# Designing a minibinder against a Faecalibacterium prausnitzii terminase

Target, a terminase from Faecalibacterium prausnitzii (possibly one domain of it): MAKRMKTVPTCEKYRQELQEIEDAAKAANCDTNFLYRTTLDRYVTQLDLLTNAQDDMNKNGLTVRKITPRGAEVEVANPAIQIYNQTASAANSTVSTLLRIVQTFKFMAAKADEADEDDEL

Starting design, an 86-residue minibinder: GEEEREDARDYQREYRELLEQQKLFDRIMSAFQKFAKSADKNSPIYKRLMRRFTRAQEKEDGRDINLERFEEFLRYLERELEELEA

Predicted structure:
């Protein structure tokens, strides 16, 4: 089954950042490249997960109740806290890779221009 | 409640899947950057690989993200780098 790649995050606050990245990718002529597209999809997915975890914490608070095997009720940290922290760290790595792809295509384009100047054959 | 626990389990599975993809892509980018710096700009192999990496991919809708395809691509890059550095 074909999958649709995500390019627009659910949360409005990320859309300007993604537009800036997309503009840079277009300038580097890599906005349609599969490495860029799949990494962008991963980043947008991570941003949506951050939004969901934040929404969970806003709705349910930083602790939730859980029943122990003995039937007692205890208060434990909301699992969304760990999800948020893990996803934020992963998203930072993904956006670094995204920018790395853009920078690599800029480098390759500059190298190709040098080759054309030096060797017209 | 239970819905929140199911959401957390679904998240953990998705998080691990995304982390695995990211690790694979980091390896691809490392190999790709080494190739871009090392390859002879005049070789037919360099020009062919540059074309593959710079060309537009499949249209947005209907594209299939397949880890096996990216793993095969990584193995191809690593083989070409070994031959280039030999």
């Amino acid at each position: 089954m074909a999958k649709r790649m995500k390019t627009v995050p659910t949360c409005e606050k990320y859309r300007q950042e993604l537009q800036e990245i997309e503009d840079a990718a277009k300038a580097a002529n890599c906005d349609t490249n599969f490495l860029y597209r799949t990494t962008l999809d991963r980043y947008v997915t991570q941003l949506d997960l951050l939004t969901n975890a934040q929404d969970d914490m806003n709705k349910n608070g930083l602790t939730v109740r859980k029943i122990t095997p003995r039937g007692a009720e205890v208060e434990v940290a909301n699992p969304a806290i760990q999800i948020y922290n893990q996803t934020a760290s992963a998203a930072n790595s993904t956006v670094s890779t995204l920018l790395r792809i853009v920078q690599t295509f800029k480098f390759m384009a500059a190298k190709a221009d040098e080759a054309d100047e030096d060797d017209e054959l | 409640g239970e819905e929140e626990r199911e959401d957390a389990r679904d998240y953990q599975r998705e998080y691990r899947e995304l982390l695995e993809q990211q690790k694979l892509f980091d390896r691809i980018m490392s190999a790709f950057q080494k190739f871009a710096k090392s390859a002879d700009k005049n070789s037919p192999i360099y020009k062919r690989l540059m074309r593959r990496f710079t060309r537009a991919q499949e249209k947005e809708d209907g594209r299939d993200i397949n880890l096996e395809r990216f793993e095969e691509f990584l193995r191809y890059l690593e083989r070409e780098l070994e031959e280039l550095e030999a």

The site was a long, mostly helical face of the target. The binder's helix 1 ran from target L49 and I83, past R42, T94 and T97, to T104, F107 and K111. Helices 2 and 3 approached target F34 and L35, and the loop between them lay near the target's N-terminus. All structures and effects described here were predicted, and none was measured.

## The loop between helices 2 and 3

The first variant carried D61H, at a binder loop position that had no consistent contact with the target. It was a poorer predicted binder than the starting design. It could not be placed reliably on the target, and no contact explained the decline.

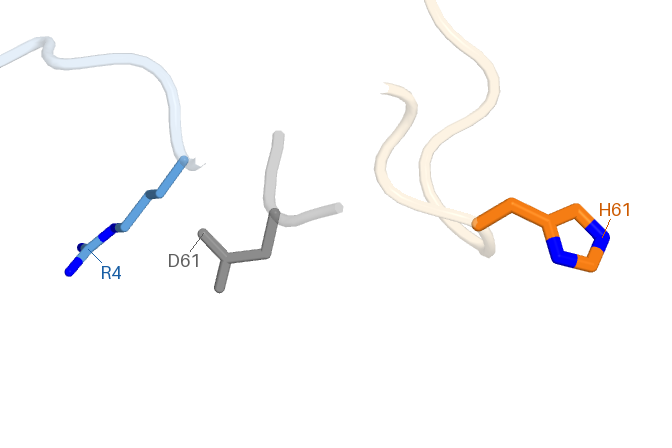
D61H near target R4, overlaid on the earlier pose, with the old side chain in gray, the new one in orange and target residues in blue. Dashes in these pictures mark polar contacts in a single prediction; the text counts only contacts that most of the models share.

T54M and G62F came together. Binder T54, in helix 2, had rested against target F105, while G62 grazed target K3. Predicted affinity decreased, and the starting design stayed. The complex was too uncertain to read; either larger side chain might have been hard to accommodate.

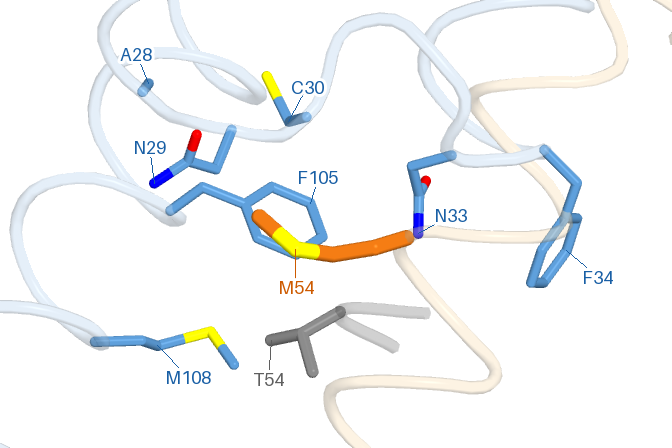
T54M overlaid on the earlier pose, with target residues including N33, F34, F105 and M108.

## Helix 1 and the binder's loops

A36V and K37Y altered the end of helix 1. Binder A36 had touched target F107 and made a backbone hydrogen bond to K111, and binder K37 had only brushed those residues. The variant was expected to be a stronger binder and became the best design so far. V36 kept the earlier contacts and added target T104 and M108, while Y37 lay against F107. Fuller nonpolar coverage of this patch probably helped, though the two substitutions shared the credit.

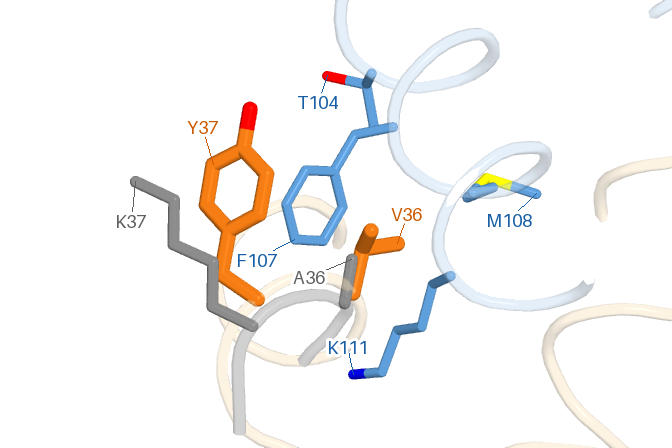
A36V and K37Y with target T104, F107, M108 and K111.

R27E reversed the charge of a helix 1 residue with no lasting target contact. This was predicted to weaken binding and was dropped. E27 also stayed clear of the target, but binder Q22 lost its hydrogen bond to target T94, and binder K41 its salt bridge to target D116. Any effect was presumably indirect.

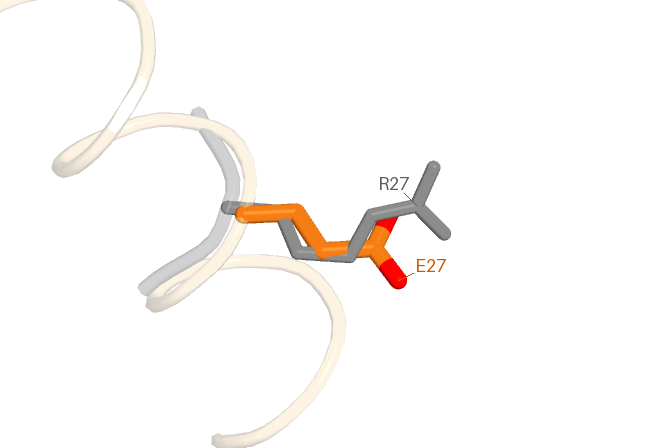
R27E, with no target residue close enough to draw.

Q22R replaced a glutamine midway along helix 1 that had leaned on target R42 and hydrogen-bonded to Q46 and T94. Predicted affinity decreased sharply, and the glutamine stayed. No dependable pose emerged. Arginine probably fitted this polar network badly, bringing extra length and a positive charge next to target R42.

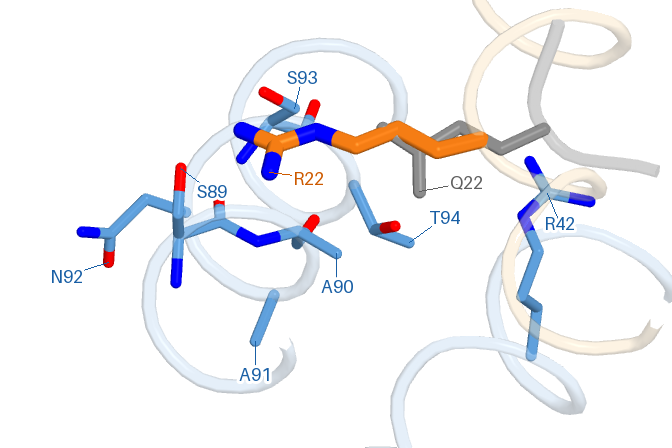
Q22R overlaid on the earlier pose, with target residues including R42, A90, S93 and T94.

The next variant combined S30R and G62L. Binder S30 had hydrogen-bonded to target R100, and G62 had skimmed target M5. It was a better predicted binder, and both substitutions were kept. R30 gave up the hydrogen bond and hardly reached R100, whereas L62 settled against target M5, F34 and R37. The leucine's new packing was the likelier source of the gain, but it was not tested alone.

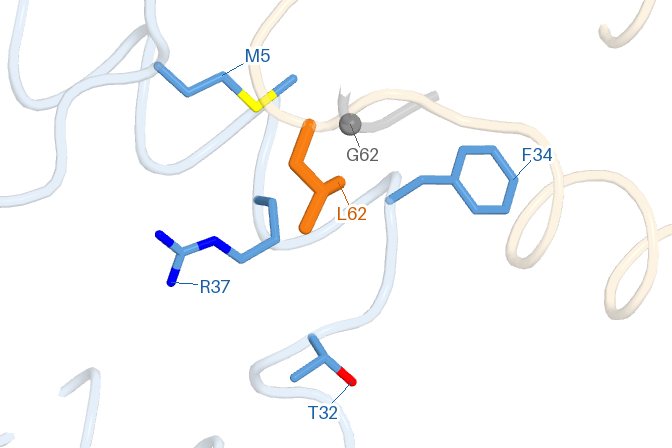
G62L with target M5, T32, F34 and R37.

Y37E exchanged the binder tyrosine lying against target F107 for a glutamate. The variant was expected to be a much weaker binder and was set aside. E37 still reached F107, but binder Q33 lost its hydrogen bond to target T104. A carboxylate was probably a poor partner for the phenyl ring, which suggested that the tyrosine had contributed to the earlier gain.

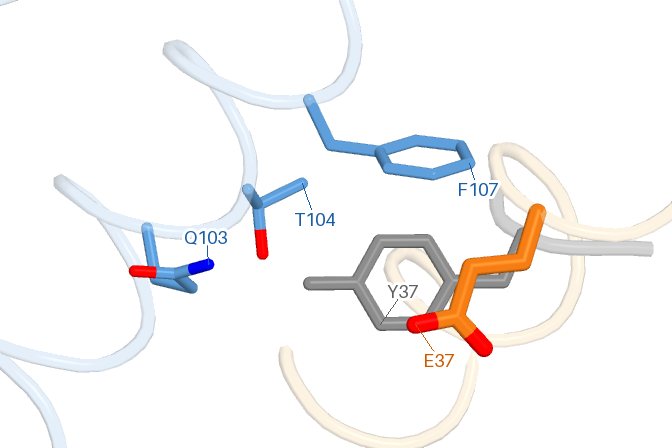
Y37E with target Q103, T104 and F107.

A39E fell in the loop after helix 1, where the alanine's backbone had hydrogen-bonded to target K111. The substitution was predicted to weaken binding greatly, and it was not kept. The modelled binding mode became unreliable. Despite the nearby lysine, a larger, charged side chain may have disturbed the loop that presented this backbone.

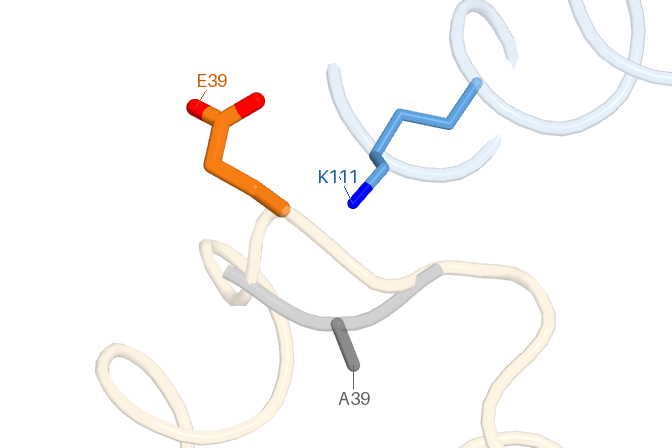
A39E beside target K111.

Q12M in helix 1 was paired with R63F in the loop after helix 2. Binder Q12 had lightly touched target I83, and R63 had brushed target A2 through M5. This was a far poorer predicted binder, so neither substitution went forward. With no trustworthy complex to inspect, the loss could not be assigned to either one.

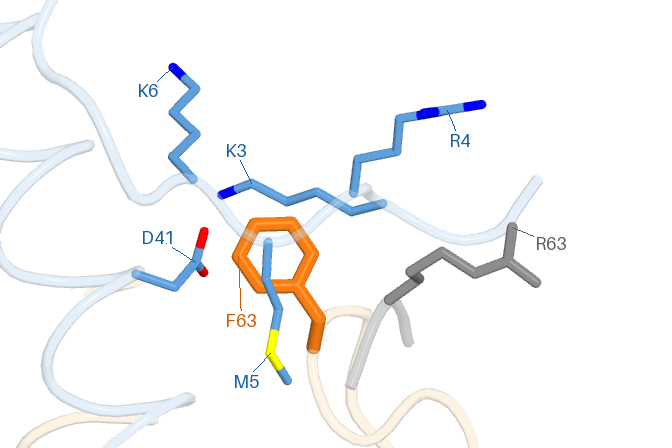
R63F overlaid on the earlier pose, with target K3, R4, M5, K6 and D41.

## Helix 2 and the long face of helix 1

A56L enlarged a helix 2 residue that had sat against target F34. Predicted affinity increased, making this the best design so far. L56 itself had no persistent target contact. However, binder Q57 now lay against target L35 and hydrogen-bonded to its backbone, and binder I65 reached target F34 as binder F53 left it. The leucine may have helped by shifting its neighbours.

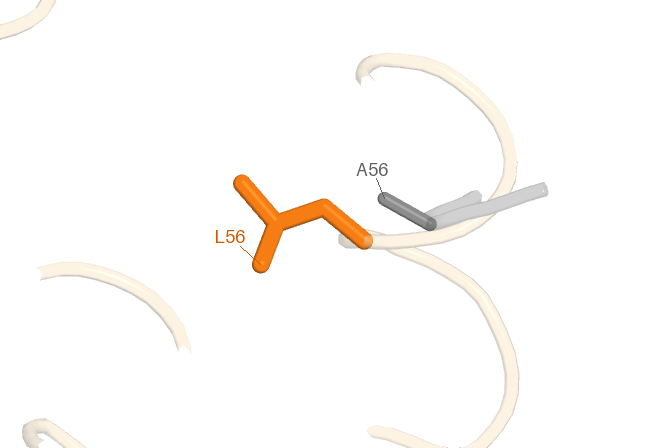
A56L, with the old binder overlaid on the new pose and no target residue close enough to draw.

M29A shortened a helix 1 methionine that had spanned target T97, R100, I101 and T104. Predicted affinity was essentially unchanged, and M29 was retained. A29 reached only I101, while binder D26 moved against target T97 and binder I28 against target L35. These adjustments may have offset the lost surface.

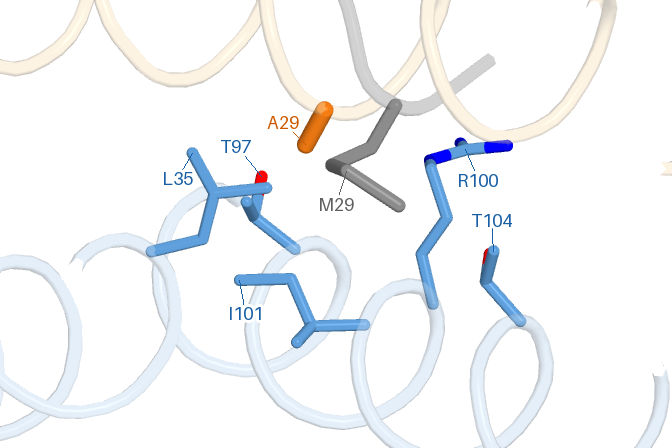
M29A with target L35, T97, R100, I101 and T104.

Y15A removed a binder ring that had rested on target Q86 and T87. The variant was expected to be a stronger binder and was adopted. A15 made only glancing contact with target L49, Q86 and T87, but binder Q12, L18 and L19 gained contacts with target I83, Q46 and A90, respectively. The smaller side chain probably let this stretch of helix 1 seat more snugly.

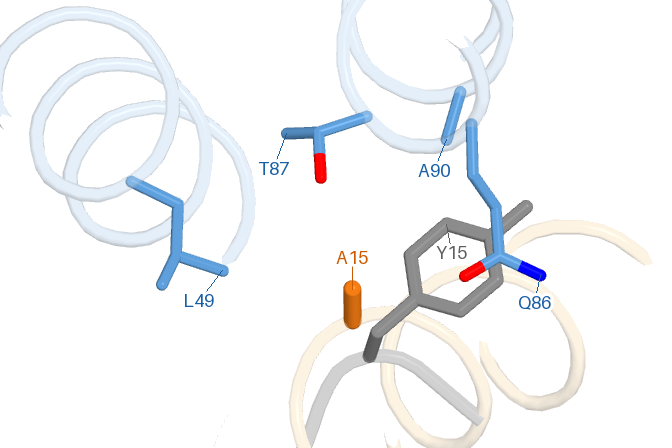
Y15A with target L49, Q86, T87 and A90.

A15E then put a glutamate in place of that lightly contacting alanine. Binding was predicted to weaken, and the alanine stayed. E15 touched the same residues just as faintly, while binder E14, L18 and Q21 lost their packing against target L49, Q46 and R42, respectively. Like tyrosine, glutamate may have been too large to let the helix settle.

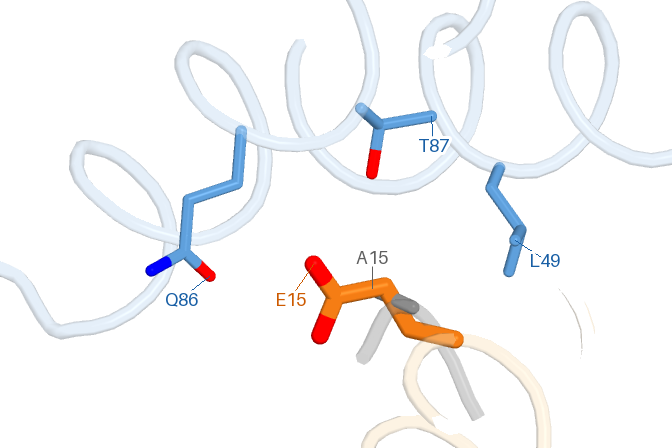
A15E with target L49, Q86 and T87.

D40N and Q57P were made together. Binder D40, in a loop, had no regular target partner, whereas Q57 in helix 2 had hydrogen-bonded to target N33 and the L35 backbone and nestled against F34 and L35. The pair gave a poorer predicted binder and was discarded. N40 remained out of contact, and P57 merely grazed F34. Proline was the likelier cause, since it could not make the side-chain hydrogen bonds and tends to distort helices.

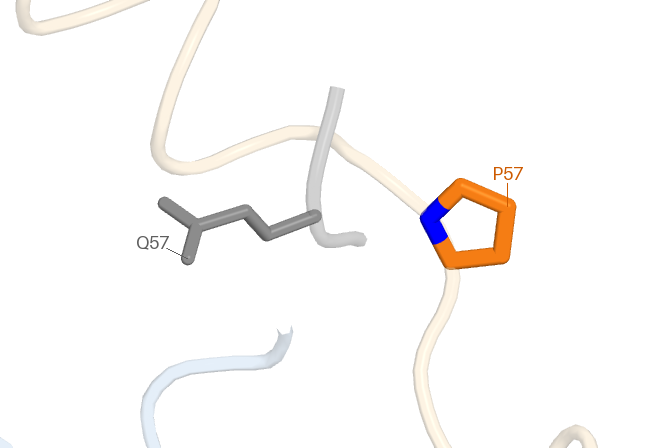
Q57P, with the old binder overlaid on the new pose and no target residue close enough to draw.

## Contacts around target R4, R42 and F34

Y11K was combined with Y76F. Binder Y11 had lain against target M1 and R4 and hydrogen-bonded to the R4 backbone, while Y76 in helix 3 was off the interface. The variant was predicted to bind about as well as the best design so far, which was kept. K11 touched target L49 instead, and F76 stayed away from the target. The tyrosine's hold on the target's N-terminus appeared replaceable.

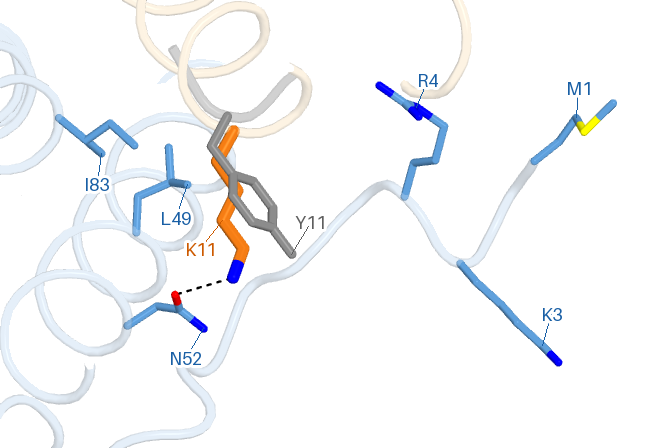
Y11K with target residues including M1, R4, L49 and I83.

Q22F and L62F introduced phenylalanines at separate sites. Binder Q22 had hydrogen-bonded to target R42, S93, T94 and T97, and L62 had covered target F34, R37 and T38. Predicted affinity decreased, and both substitutions were left behind. F22 lay against R42, T94 and T97 without hydrogen bonding, and F62 retained only F34. Either the lost polar network or the reduced loop packing could have been responsible.

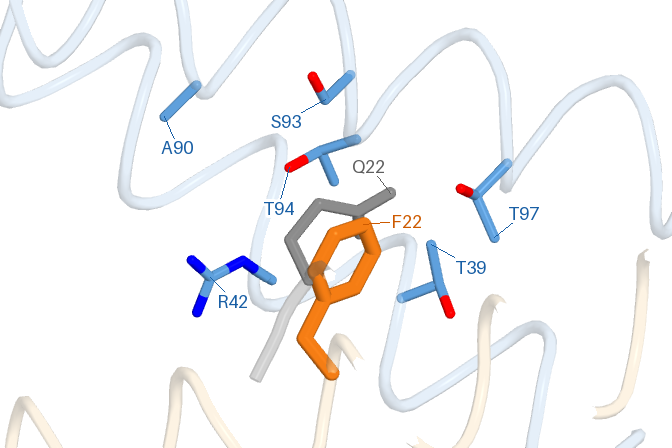
Q22F with target residues including R42, S93, T94 and T97.

E14L replaced a binder glutamate that had formed a salt bridge with target R4 and touched L49. Predicted binding stayed about level, and the glutamate was retained. L14 kept the L49 contact without the salt bridge, suggesting that the charge pair added little or that nonpolar contact made up for it.

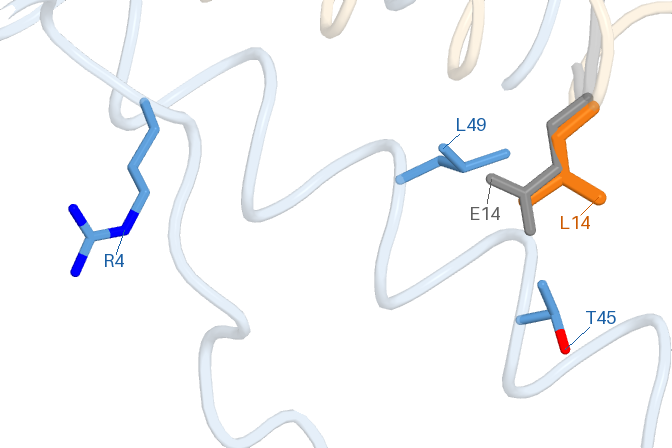
E14L with target R4, T45 and L49.

F53M changed a helix 2 residue that had bridged target L35 and F105. The variant was expected to be neither a stronger nor a weaker binder, and it was not carried forward. M53 touched target F34 and L35, and binder Q57 shifted from target L35 toward T32 and N33. A flexible hydrophobic side chain apparently served about as well as the ring.

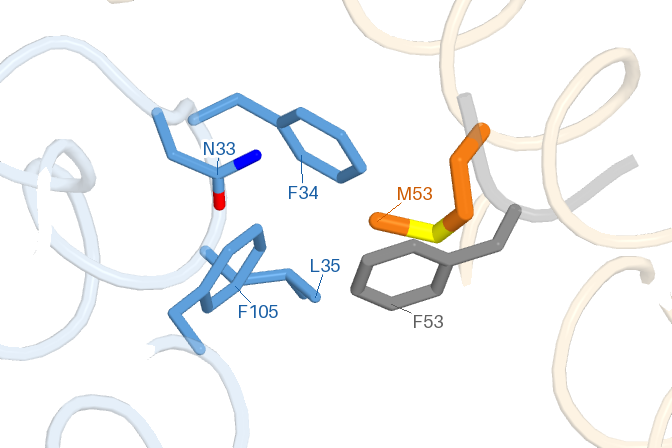
F53M with target N33, F34, L35 and F105.

## What this target wants from a binder

The best design overall carried Y15A, S30R, A36V, K37Y, A56L and G62L. It was a far better predicted binder than the starting design, with a confidently modelled interface.

Final design: GEEEREDARDYQREARELLEQQKLFDRIMRAFQKFVYSADKNSPIYKRLMRRFTRLQEKEDLRDINLERFEEFLRYLERELEELEA

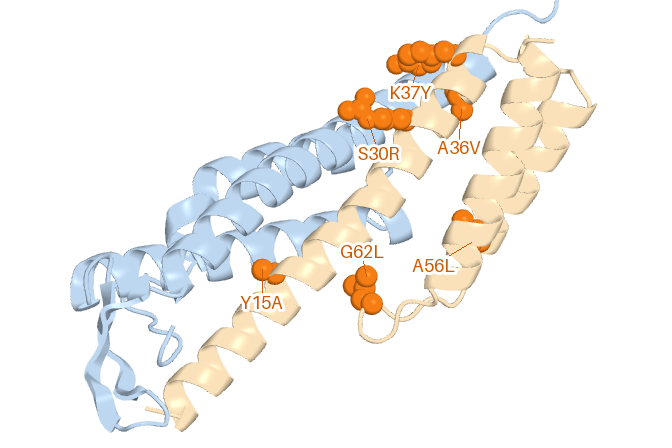
The whole final complex, with the target in pale blue, the binder in pale orange and side chains that differ from the start as orange spheres.

The predictions favored nonpolar coverage of two target patches. Around target F107 and M108, binder V36 and an aromatic residue at 37 worked well alongside F32 and M50. Around target F34, L35 and T38, binder F25, F53, L62, I65 and F70 supplied the packing, with methionine tolerated at 53. Leucine at binder position 56 appeared to help indirectly.

The favored polar anchors were binder Q22, among target R42, S93, T94 and T97, and probably binder Q57, beside target N33 and L35. Alanine suited binder position 39, whose backbone met target K111, and position 15, where small size seemed to let neighbouring residues engage. Binder positions 11, 14 and 29 tolerated the replacements tried.

The predictions argued against arginine at binder position 22 and glutamate at 15, 27, 37 or 39, and also against histidine at 61. Proline at 57 and phenylalanine at 22, 62 or 63 were disfavored less certainly, because each appeared only alongside another substitution.